# Reading a DUF3168 Surface, One Substitution at a Time

The surface covered here belongs to a DUF3168 domain-containing protein from an Acidobacteriota bacterium. It combines a helix bearing Tyr5 and Arg8, strands bearing Leu64, Leu106 and Arg135 to Ser139, and loops at Arg60 to Pro63, Asp98 to Ala105, and Arg140 to Phe141. Greasy patches lie beside charges of both signs.

Target: MADSYTERVLQAVVAALDGAGKPAGVTVNRSRRQSVEKSQLPMISVYPIREEVTRATDQRRSPLVERRLRVEVKCRVVGDDQDNDALRKWAVQSLMTDQSLGGLALEIVEESTDWDADDATDADYSVAAVDFVVRYSTSRFNLENKS

The binder is a 94-residue minibinder built from three helices.

Starting binder: SEELLKAVAEVIDPLQAAAASAKGPEKAAKDSRKKLRKIIKEAKKLGDKDMARELYDYLIETLKNRIKAFENKGMNKEAAEAKKELKELIKEAQ

Predicted structure:
């Protein structure tokens, strides 16, 4: 079974974040868990939030379906916002340098950063959640051959 | 027209799979682009200008992105060949 195009996009985002130039000691994973132990930090977590699909009727009889996938890249470090700046900077730089994700995407757009993404009562670490929108196209008939 | 939509679907998946790997089968990507250009010719013969325009725009955008990926990885020979193909494709799309 081949992965869906959506899953391939997420894997490429992880690969870009895990690439050359990544700050030392940073792990990149797919976890949505809000609770993490300090020994696991620094870390970057990648997960999908929402995907919007342009229906064929909106584009007449288009052979292509455009998709906009919102991906959250959550940066967590021991320390404060200043300590997290390098990790957030890496996340943005690694994804915005090649906005095509090696050709998988038509574009990637940085949309927002939320420094209050986790309402942790522990002031020992910092969270910065960076949202990106990945635009890509699939065929109308062969979105995924898993029927 | 329904036949053309099905033909597009059969070509798009291999083209996108090739794009997922910068080291991947460039031959497969080129073959898929050739097949898509034939489908565009058929759409033009049937008078479906909108389908032809949309498929040209898709090819042009994906090829530009593939060139950028080659350049970012220092694959200059592949980038140069793709740039030549892009010039031909843009001229054809006019």
């Amino acid at each position: 079974m081949a992965d869906s195009y959506t899953e391939r996009v997420l894997q490429a985002v992880v690969a870009a974040l895990d690439g050359a130039g990544k700050p030392a000691g940073v792990t990149v994973n797919r976890s949505r868990r809000q609770s993490v132990e300090k020994s696991q930090l620094p870390m970057i977590s990648v997960y999908p939030i929402r995907e919007e699909v342009t229906r064929a009727t909106d584009q007449r009889r288009s052979p292509l379906v455009e998709r906009r996938l919102r991906v959250e890249v959550k940066c967590r470090v021991v320390g404060d916002d200043q300590d997290n700046d390098a990790l957030r900077k890496w996340a943005v730089q690694s994804l915005m340098t090649d906005q095509s994700l090696g050709g998988l995407a038509l574009e990637i757009v940085e949309e927002s950063t939320d420094w209050d993404a986790d309402d942790a009562t522990d002031a020992d670490y910092s969270v910065a959640a960076v949202d990106f929108v990945v635009r890509y196209s699939t065929s109308r008939f062969n979105l995924e051959n898993k029927s | 027209s329904e036949e053309l939509l099905k033909a597009v679907a059969e070509v798009i998946d291999p083209l996108q799979a090739a794009a997922a790997s910068a080291k991947g089968p460039e031959k497969a990507a080129k073959d898929s682009r050739k097949k898509l250009r034939k489908i565009i010719k058929e759409a033009k013969k049937l008078g479906d200008k909108d389908m032809a325009r949309e498929l040209y725009d898709y090819l042009i955008e994906t090829l530009k992105n593939r060139i950028k990926a080659f350049e970012n990885k220092g694959m200059n020979k592949e980038a140069a060949e793709a740039k030549k193909e892009l010039k031909e494709l843009i001229k054809e799309a006019q």

All structures and outcomes here are computed predictions, judged at the modelled interface, not measurements. Whether any of these designs really binds is unknown. Each step is compared with the baseline, the best design so far.

## Step 1: A20S, L55F, N72F

Ala20 sits in the binder's helix 1, Leu55 and Asn72 in helix 3. The starting design has no reliable predicted placement on the target, so their contacts cannot be named.

It seems that the A20S, L55F, N72F variant is predicted to bind the target less strongly than the baseline. The starting design stays. The new side chains have no trustworthy placement either, so the contacts offer no explanation.

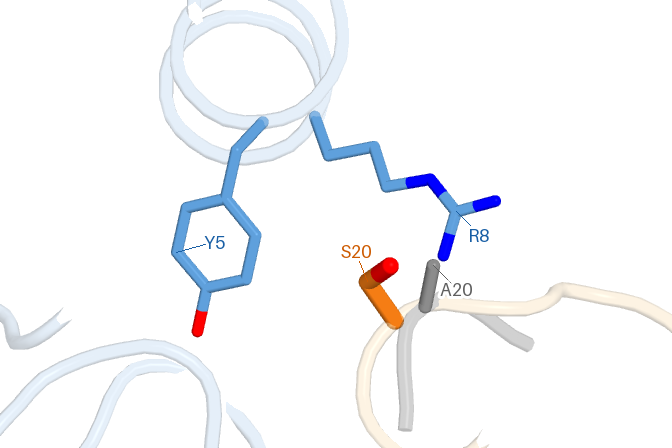
A20S with the old binder laid onto the new pose, near target Tyr5 and Arg8; old side chain gray, new one orange, target residues blue. Here and below, any dashes link polar atoms that lie close in one sampled model; some don't hold up in repeat predictions, and the text doesn't count them.

## Step 2: Q16H, M51F

Gln16 is in helix 1 and Met51 in helix 3. Again, the baseline gives no dependable contacts for either.

Variant Q16H, M51F, scored against the target: a predicted gain in affinity. It becomes the baseline. His16 now rests against target Tyr5 and Leu104, and Phe51 against Pro63. Flat, aromatic side chains probably suit these partly greasy spots, though the pair was changed together.

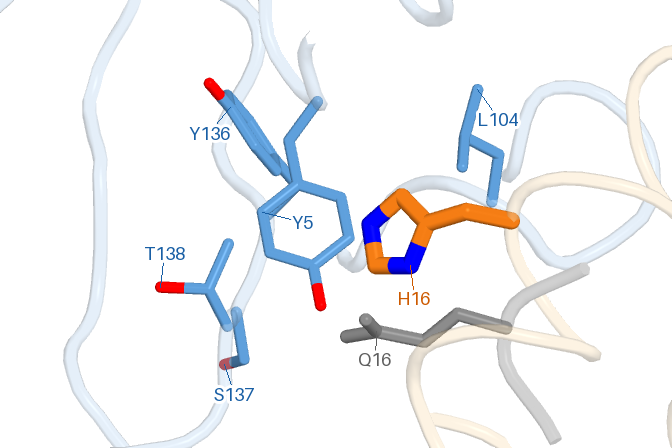
Q16H beside target Tyr5, Leu104, Tyr136, Ser137 and Thr138.

## Step 3: A29L, T62L, A69Y

Ala29, in helix 2, has no steady target contact. In helix 3, Thr62 only grazes target Leu106, while Ala69 lies against Asp98.

For the A29L, T62L, A69Y variant, the predicted strength of binding persists. The baseline stays. Leu29 reaches Gly103, Leu62 settles on Leu106, and Tyr69 keeps Asp98. However, binder Lys73 loses its salt bridge with Asp98, which may offset the added packing.

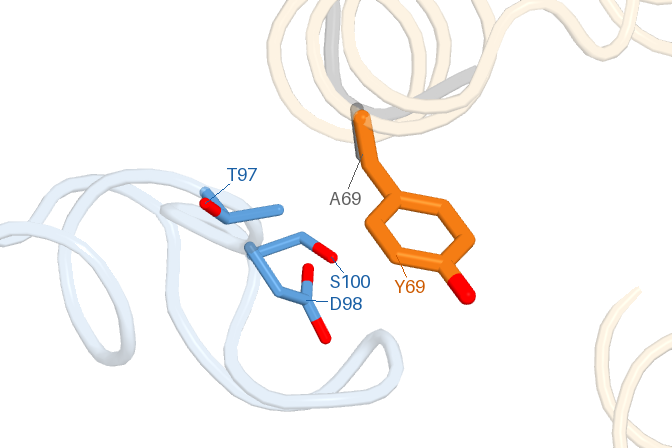
A69Y beside target Thr97, Asp98 and Ser100.

## Step 4: H16V, F51M, R66H

His16 packs against target Tyr5 and Leu104, and Phe51 against Pro63. Arg66, in helix 3, forms a salt bridge with Asp98, hydrogen-bonds to Ser100 and lies along Gly102.

When H16V, F51M and R66H are introduced into the baseline, predicted binding to the target is weakened. The baseline stays. No replacement has a dependable placement. Losing two aromatic side chains and a firm positive charge could plausibly account for this, but the shares cannot be separated.

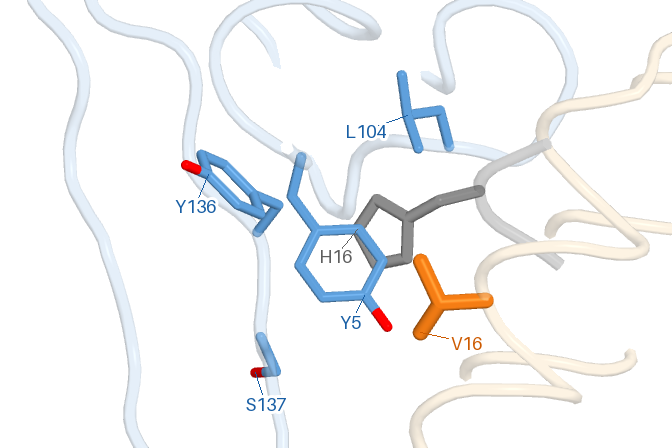
H16V beside target Tyr5, Leu104, Tyr136 and Ser137.

## Step 5: K6M, L55Y, K68Y

Lys6, in helix 1, lightly touches target Phe141. Leu55 packs on Pro63 and Leu64, and Lys68, also in helix 3, brushes Gln99.

Once K6M, L55Y and K68Y are introduced, the binder becomes a much weaker binder by prediction. The baseline stays. The model no longer places these residues reliably. Tyrosine's bulk and polar hydroxyl may suit the greasy Leu55 position poorly, but the contacts do not settle the cause.

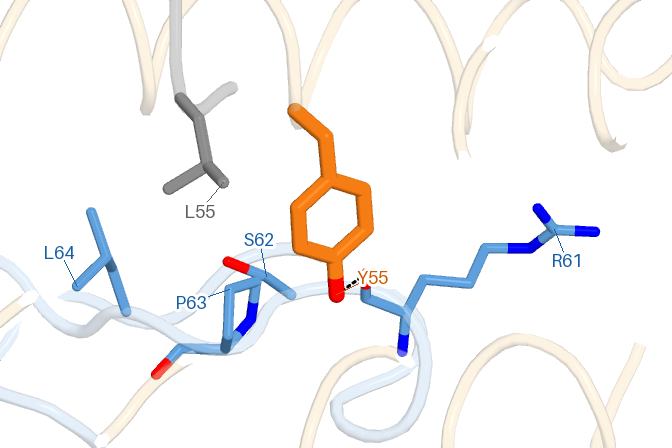
L55Y beside target Arg61, Ser62, Pro63 and Leu64.

## Step 6: I12L, T62L, N65M

Ile12, in helix 1, packs on target Leu64. Thr62 grazes Leu106, and Asn65, in helix 3, hydrogen-bonds to the backbone of Leu106.

It seems that the I12L, T62L, N65M variant is predicted to bind the target more strongly than the baseline. It is carried forward. Leu12 shifts to Thr138 and Ser139, Leu62 covers Leu106, and Met65 spans Gln99, Ser100, Leu106 and Glu107. Elsewhere, Leu5 meets Phe141 and Asp13 forms a salt bridge with Arg8. Broader greasy packing is a likely contributor.

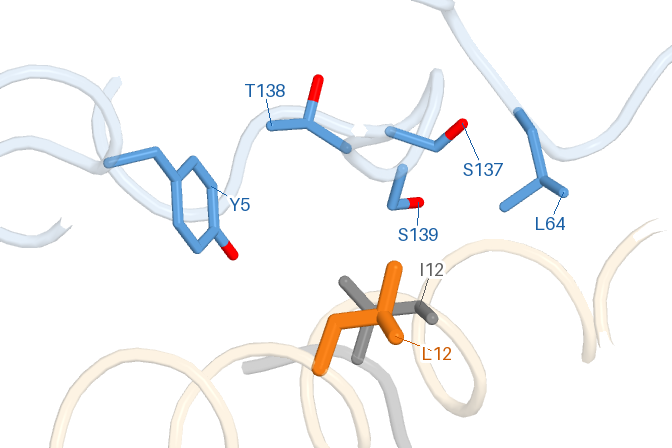
I12L beside target Tyr5, Leu64, Ser137, Thr138 and Ser139.

## Step 7: A29L, E54D, A69Y

Ala29 still lacks a steady contact, and Ala69 packs on target Asp98. Glu54, in helix 3, lies against Ser62 and Pro63.

Variant A29L, E54D, A69Y, scored against the target: a predicted gain in affinity. It becomes the baseline. Asp54 keeps Pro63 and adds a salt bridge with Arg60 and a hydrogen bond to Ser62. Leu29 reaches Gly103, and Tyr69 stays on Asp98. The better-placed acid may help, but no variant isolates it.

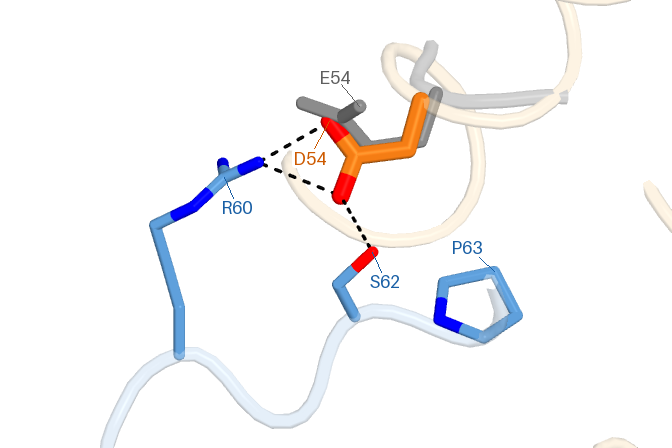
E54D beside target Arg60, Ser62 and Pro63.

## Step 8: D13Q, A19G

Asp13, in helix 1, has a salt bridge with target Arg8, and its backbone also hydrogen-bonds there. Ala19, in the same helix, packs on Gly102 and Leu104.

For the D13Q, A19G variant, the predicted strength of binding shrinks. The baseline stays. Gln13 keeps the backbone bond and touches Leu143, but without a charge it cannot keep the salt bridge. Gly19 makes only glancing contacts. Either loss could matter.

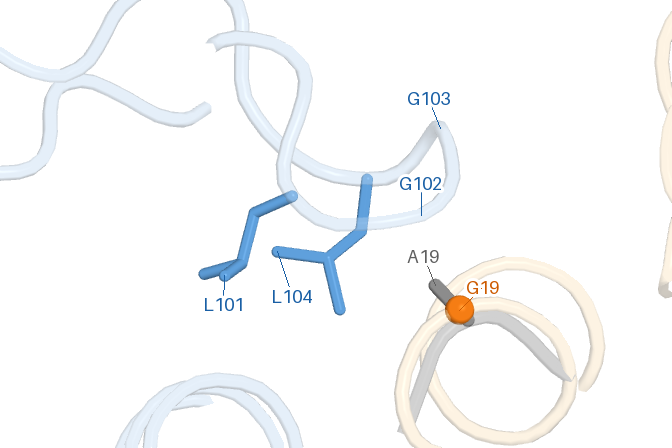
A19G beside target Leu101, Gly102, Gly103 and Leu104.

## Step 9: D13Q, P25N

Asp13 has the same two links to target Arg8. Pro25, in helix 2, barely meets Gly102.

When D13Q and P25N are introduced into the baseline, predicted binding to the target is left essentially unchanged. The baseline stays. Gln13 only skims Tyr5 and Leu143, and Asn25 has no steady contact. The contacts do not explain the result, since Arg66 also loses its salt bridge with Asp98.

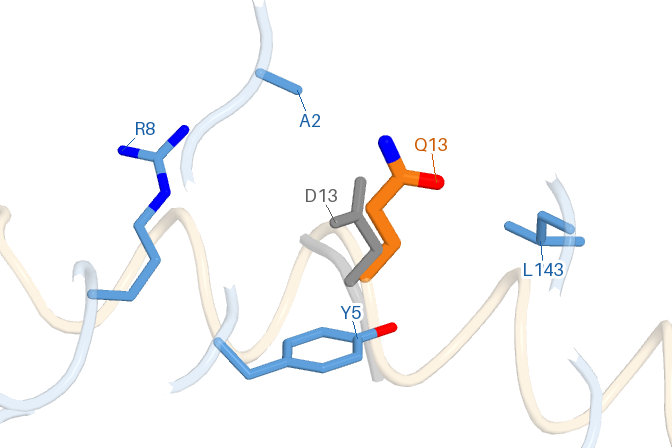
D13Q beside target Ala2, Tyr5, Arg8 and Leu143.

## Step 10: A22F, F51H

Ala22, in a binder loop, grazes target Ala15. Phe51 packs on Pro63.

Once A22F and F51H are introduced, the binder becomes a much weaker binder by prediction. The baseline stays. Phe22 gains Ala12, Ala15, Ala16, Leu101 and Gly102, and His51 hydrogen-bonds to the backbones of Arg60 and Arg61 while keeping Pro63. Yet Leu5 and Lys6 lose Phe141. The bulky Phe22 may shift the binder at the expense of that end.

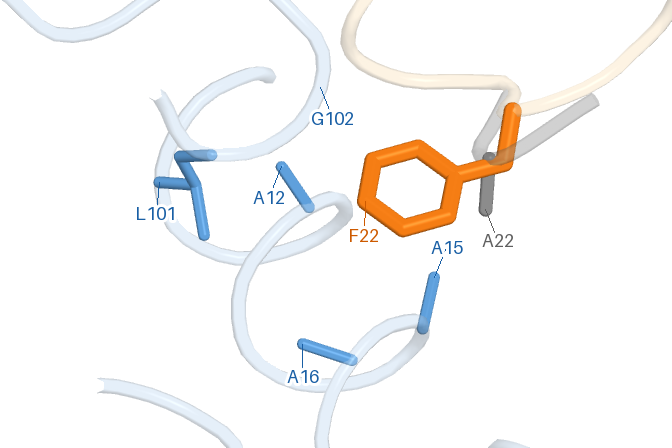
A22F beside target Ala12, Ala15, Ala16, Leu101 and Gly102.

## Step 11: V8M, A20G, E61V, R66Y

In helix 1, Val8 brushes target Pro63, Leu64 and Ser139, and Ala20 packs on Arg8. In helix 3, Glu61 pairs with Arg135, and Arg66 holds Asp98 and Ser100.

It seems that the V8M, A20G, E61V, R66Y variant is predicted to bind the target far less strongly than the baseline. The baseline stays. None of the four is placed dependably. Removing two charged partners is a plausible cause, though not an isolated one.

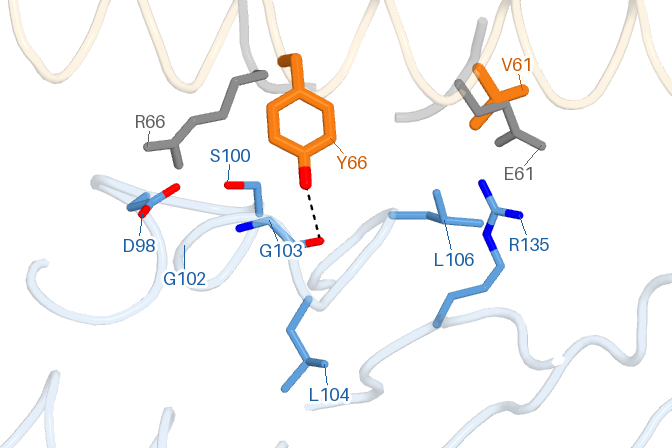
R66Y and E61V beside target Asp98, Ser100, Gly102, Gly103, Leu104, Leu106 and Arg135.

## Step 12: L5V, K6Y, F51L, D54Y

Leu5, in helix 1, packs on target Pro63, Arg140 and Phe141, and Lys6 on Phe141. Phe51 covers Pro63, while Asp54 holds Arg60 and Ser62.

Variant L5V, K6Y, F51L, D54Y, scored against the target: a large predicted loss in affinity. The baseline stays. Val5 loses Arg140, Tyr6 barely meets Phe141, and Leu51 keeps Pro63. Tyr54 touches Asp58, Arg61, Ser62 and Pro63, but being uncharged it cannot replace the salt bridge with Arg60, a likely part of the cost.

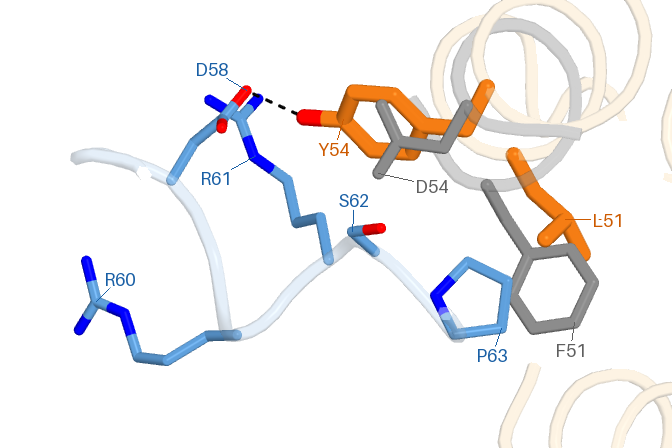
D54Y and F51L beside target Asp58, Arg60, Arg61, Ser62 and Pro63.

## Step 13: L5I, R66K

Leu5 packs on target Pro63, Arg140 and Phe141. Arg66 forms its salt bridge with Asp98 and hydrogen bond to Ser100.

For the L5I, R66K variant, the predicted strength of binding shrinks greatly. The baseline stays. Ile5 keeps only Phe141, and Lys66 merely grazes Ser100. Lysine has the same charge as arginine, so positive charge alone seems insufficient at position 66.

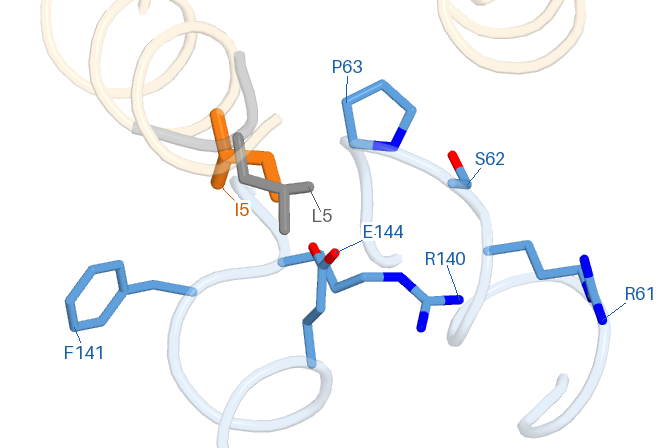
L5I beside target Arg61, Ser62, Pro63, Arg140, Phe141 and Glu144.

## Step 14: P14A, A19G, P25N, M65Y

Pro14, in helix 1, has no steady contact, and Pro25 barely meets target Gly102. Ala19 packs on Gly102 and Leu104, and Met65 on Gln99 and Ser100.

When P14A, A19G, P25N and M65Y are introduced into the baseline, predicted binding to the target is improved. This variant is carried forward. Tyr65 keeps Gln99 and Ser100 and adds Glu107; Ala14 and Asn25 stay free of steady contact, and Gly19 only grazes. Tyrosine's mix of ring and hydroxyl may suit this polar patch, but the gain belongs to the set.

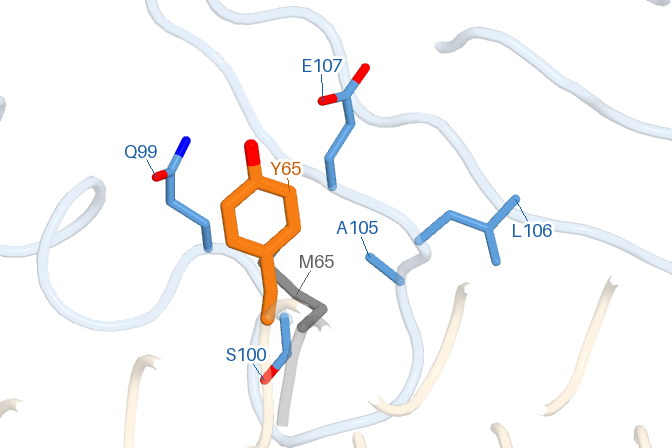
M65Y beside target Gln99, Ser100, Ala105, Leu106 and Glu107.

## Step 15: L5V, A20V, L62V

Leu5 packs on target Pro63, Arg140 and Phe141, Ala20 on Arg8, and Leu62 on Leu106.

Once L5V, A20V and L62V are introduced, the binder becomes a much weaker binder by prediction. The baseline stays. Val5 keeps only Phe141, Val62 barely reaches Leu106, and Val20 still meets Arg8. Valine's smaller side chain probably covers less at positions 5 and 62.

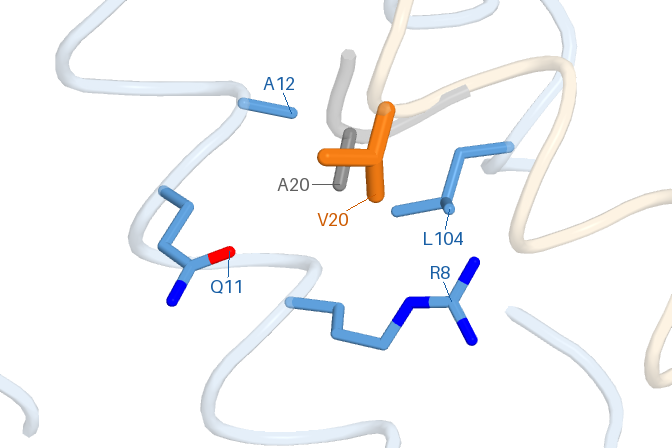
A20V beside target Arg8, Gln11, Ala12 and Leu104.

## The best design

The overall best is the step 14 variant, predicted to be far better than the starting design, with a confidently modelled interface.

Best binder: SEELLKAVAEVLDALHAAGASAKGNEKALKDSRKKLRKIIKEAKKLGDKDFARDLYDYLIELLKYRIKYFENKGMNKEAAEAKKELKELIKEAQ

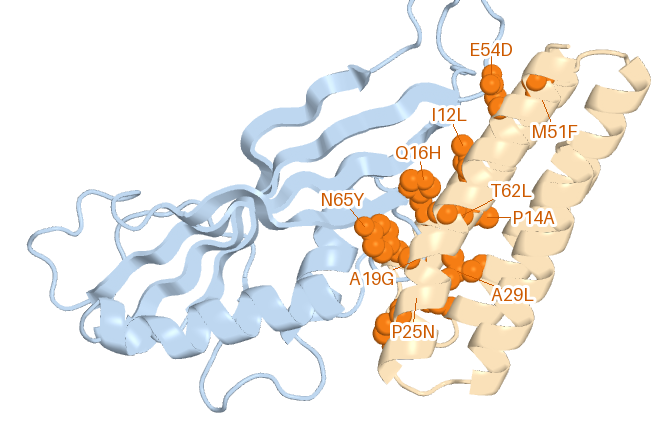
The whole complex, target pale blue and binder pale orange, with side chains that differ from the start as orange spheres.

## What this target wants from a binder

The predictions favor a greasy end on helix 1. Leu5 meets target Pro63, Arg140 and Phe141, and every variant with valine or isoleucine there fares far worse, though always alongside other changes. Leu12 and Leu62 add packing on Thr138, Ser139 and Leu106. Near Pro63, Leu55 looks best left alone, since both aromatic replacements sit in weaker variants. Phe51 is favored, but histidine and leucine also reach Pro63, so contact alone does not explain its value.

Charges should face their opposites: Asp54 toward Arg60, Glu61 toward Arg135, and Arg66 toward Asp98. Histidine, tyrosine and lysine at 66 all appear in weaker variants. Asp13 pairs with Arg8, but its importance is uncertain, because D13Q accompanies both a loss and an unchanged result.

His16 suits the Tyr5 and Tyr136 area, and Tyr65 and Tyr69 suit the mixed surface from Thr97 to Ser100. Ala20 is best kept small but not reduced to glycine, a tentative lesson because its variants always carried other changes. Gly19 is tolerated in the best design despite its weaker showing beside D13Q. Above all, the predictions advise against trading the Phe141 contacts for bulk elsewhere, as with A22F, or giving up a charge pair for a neutral side chain.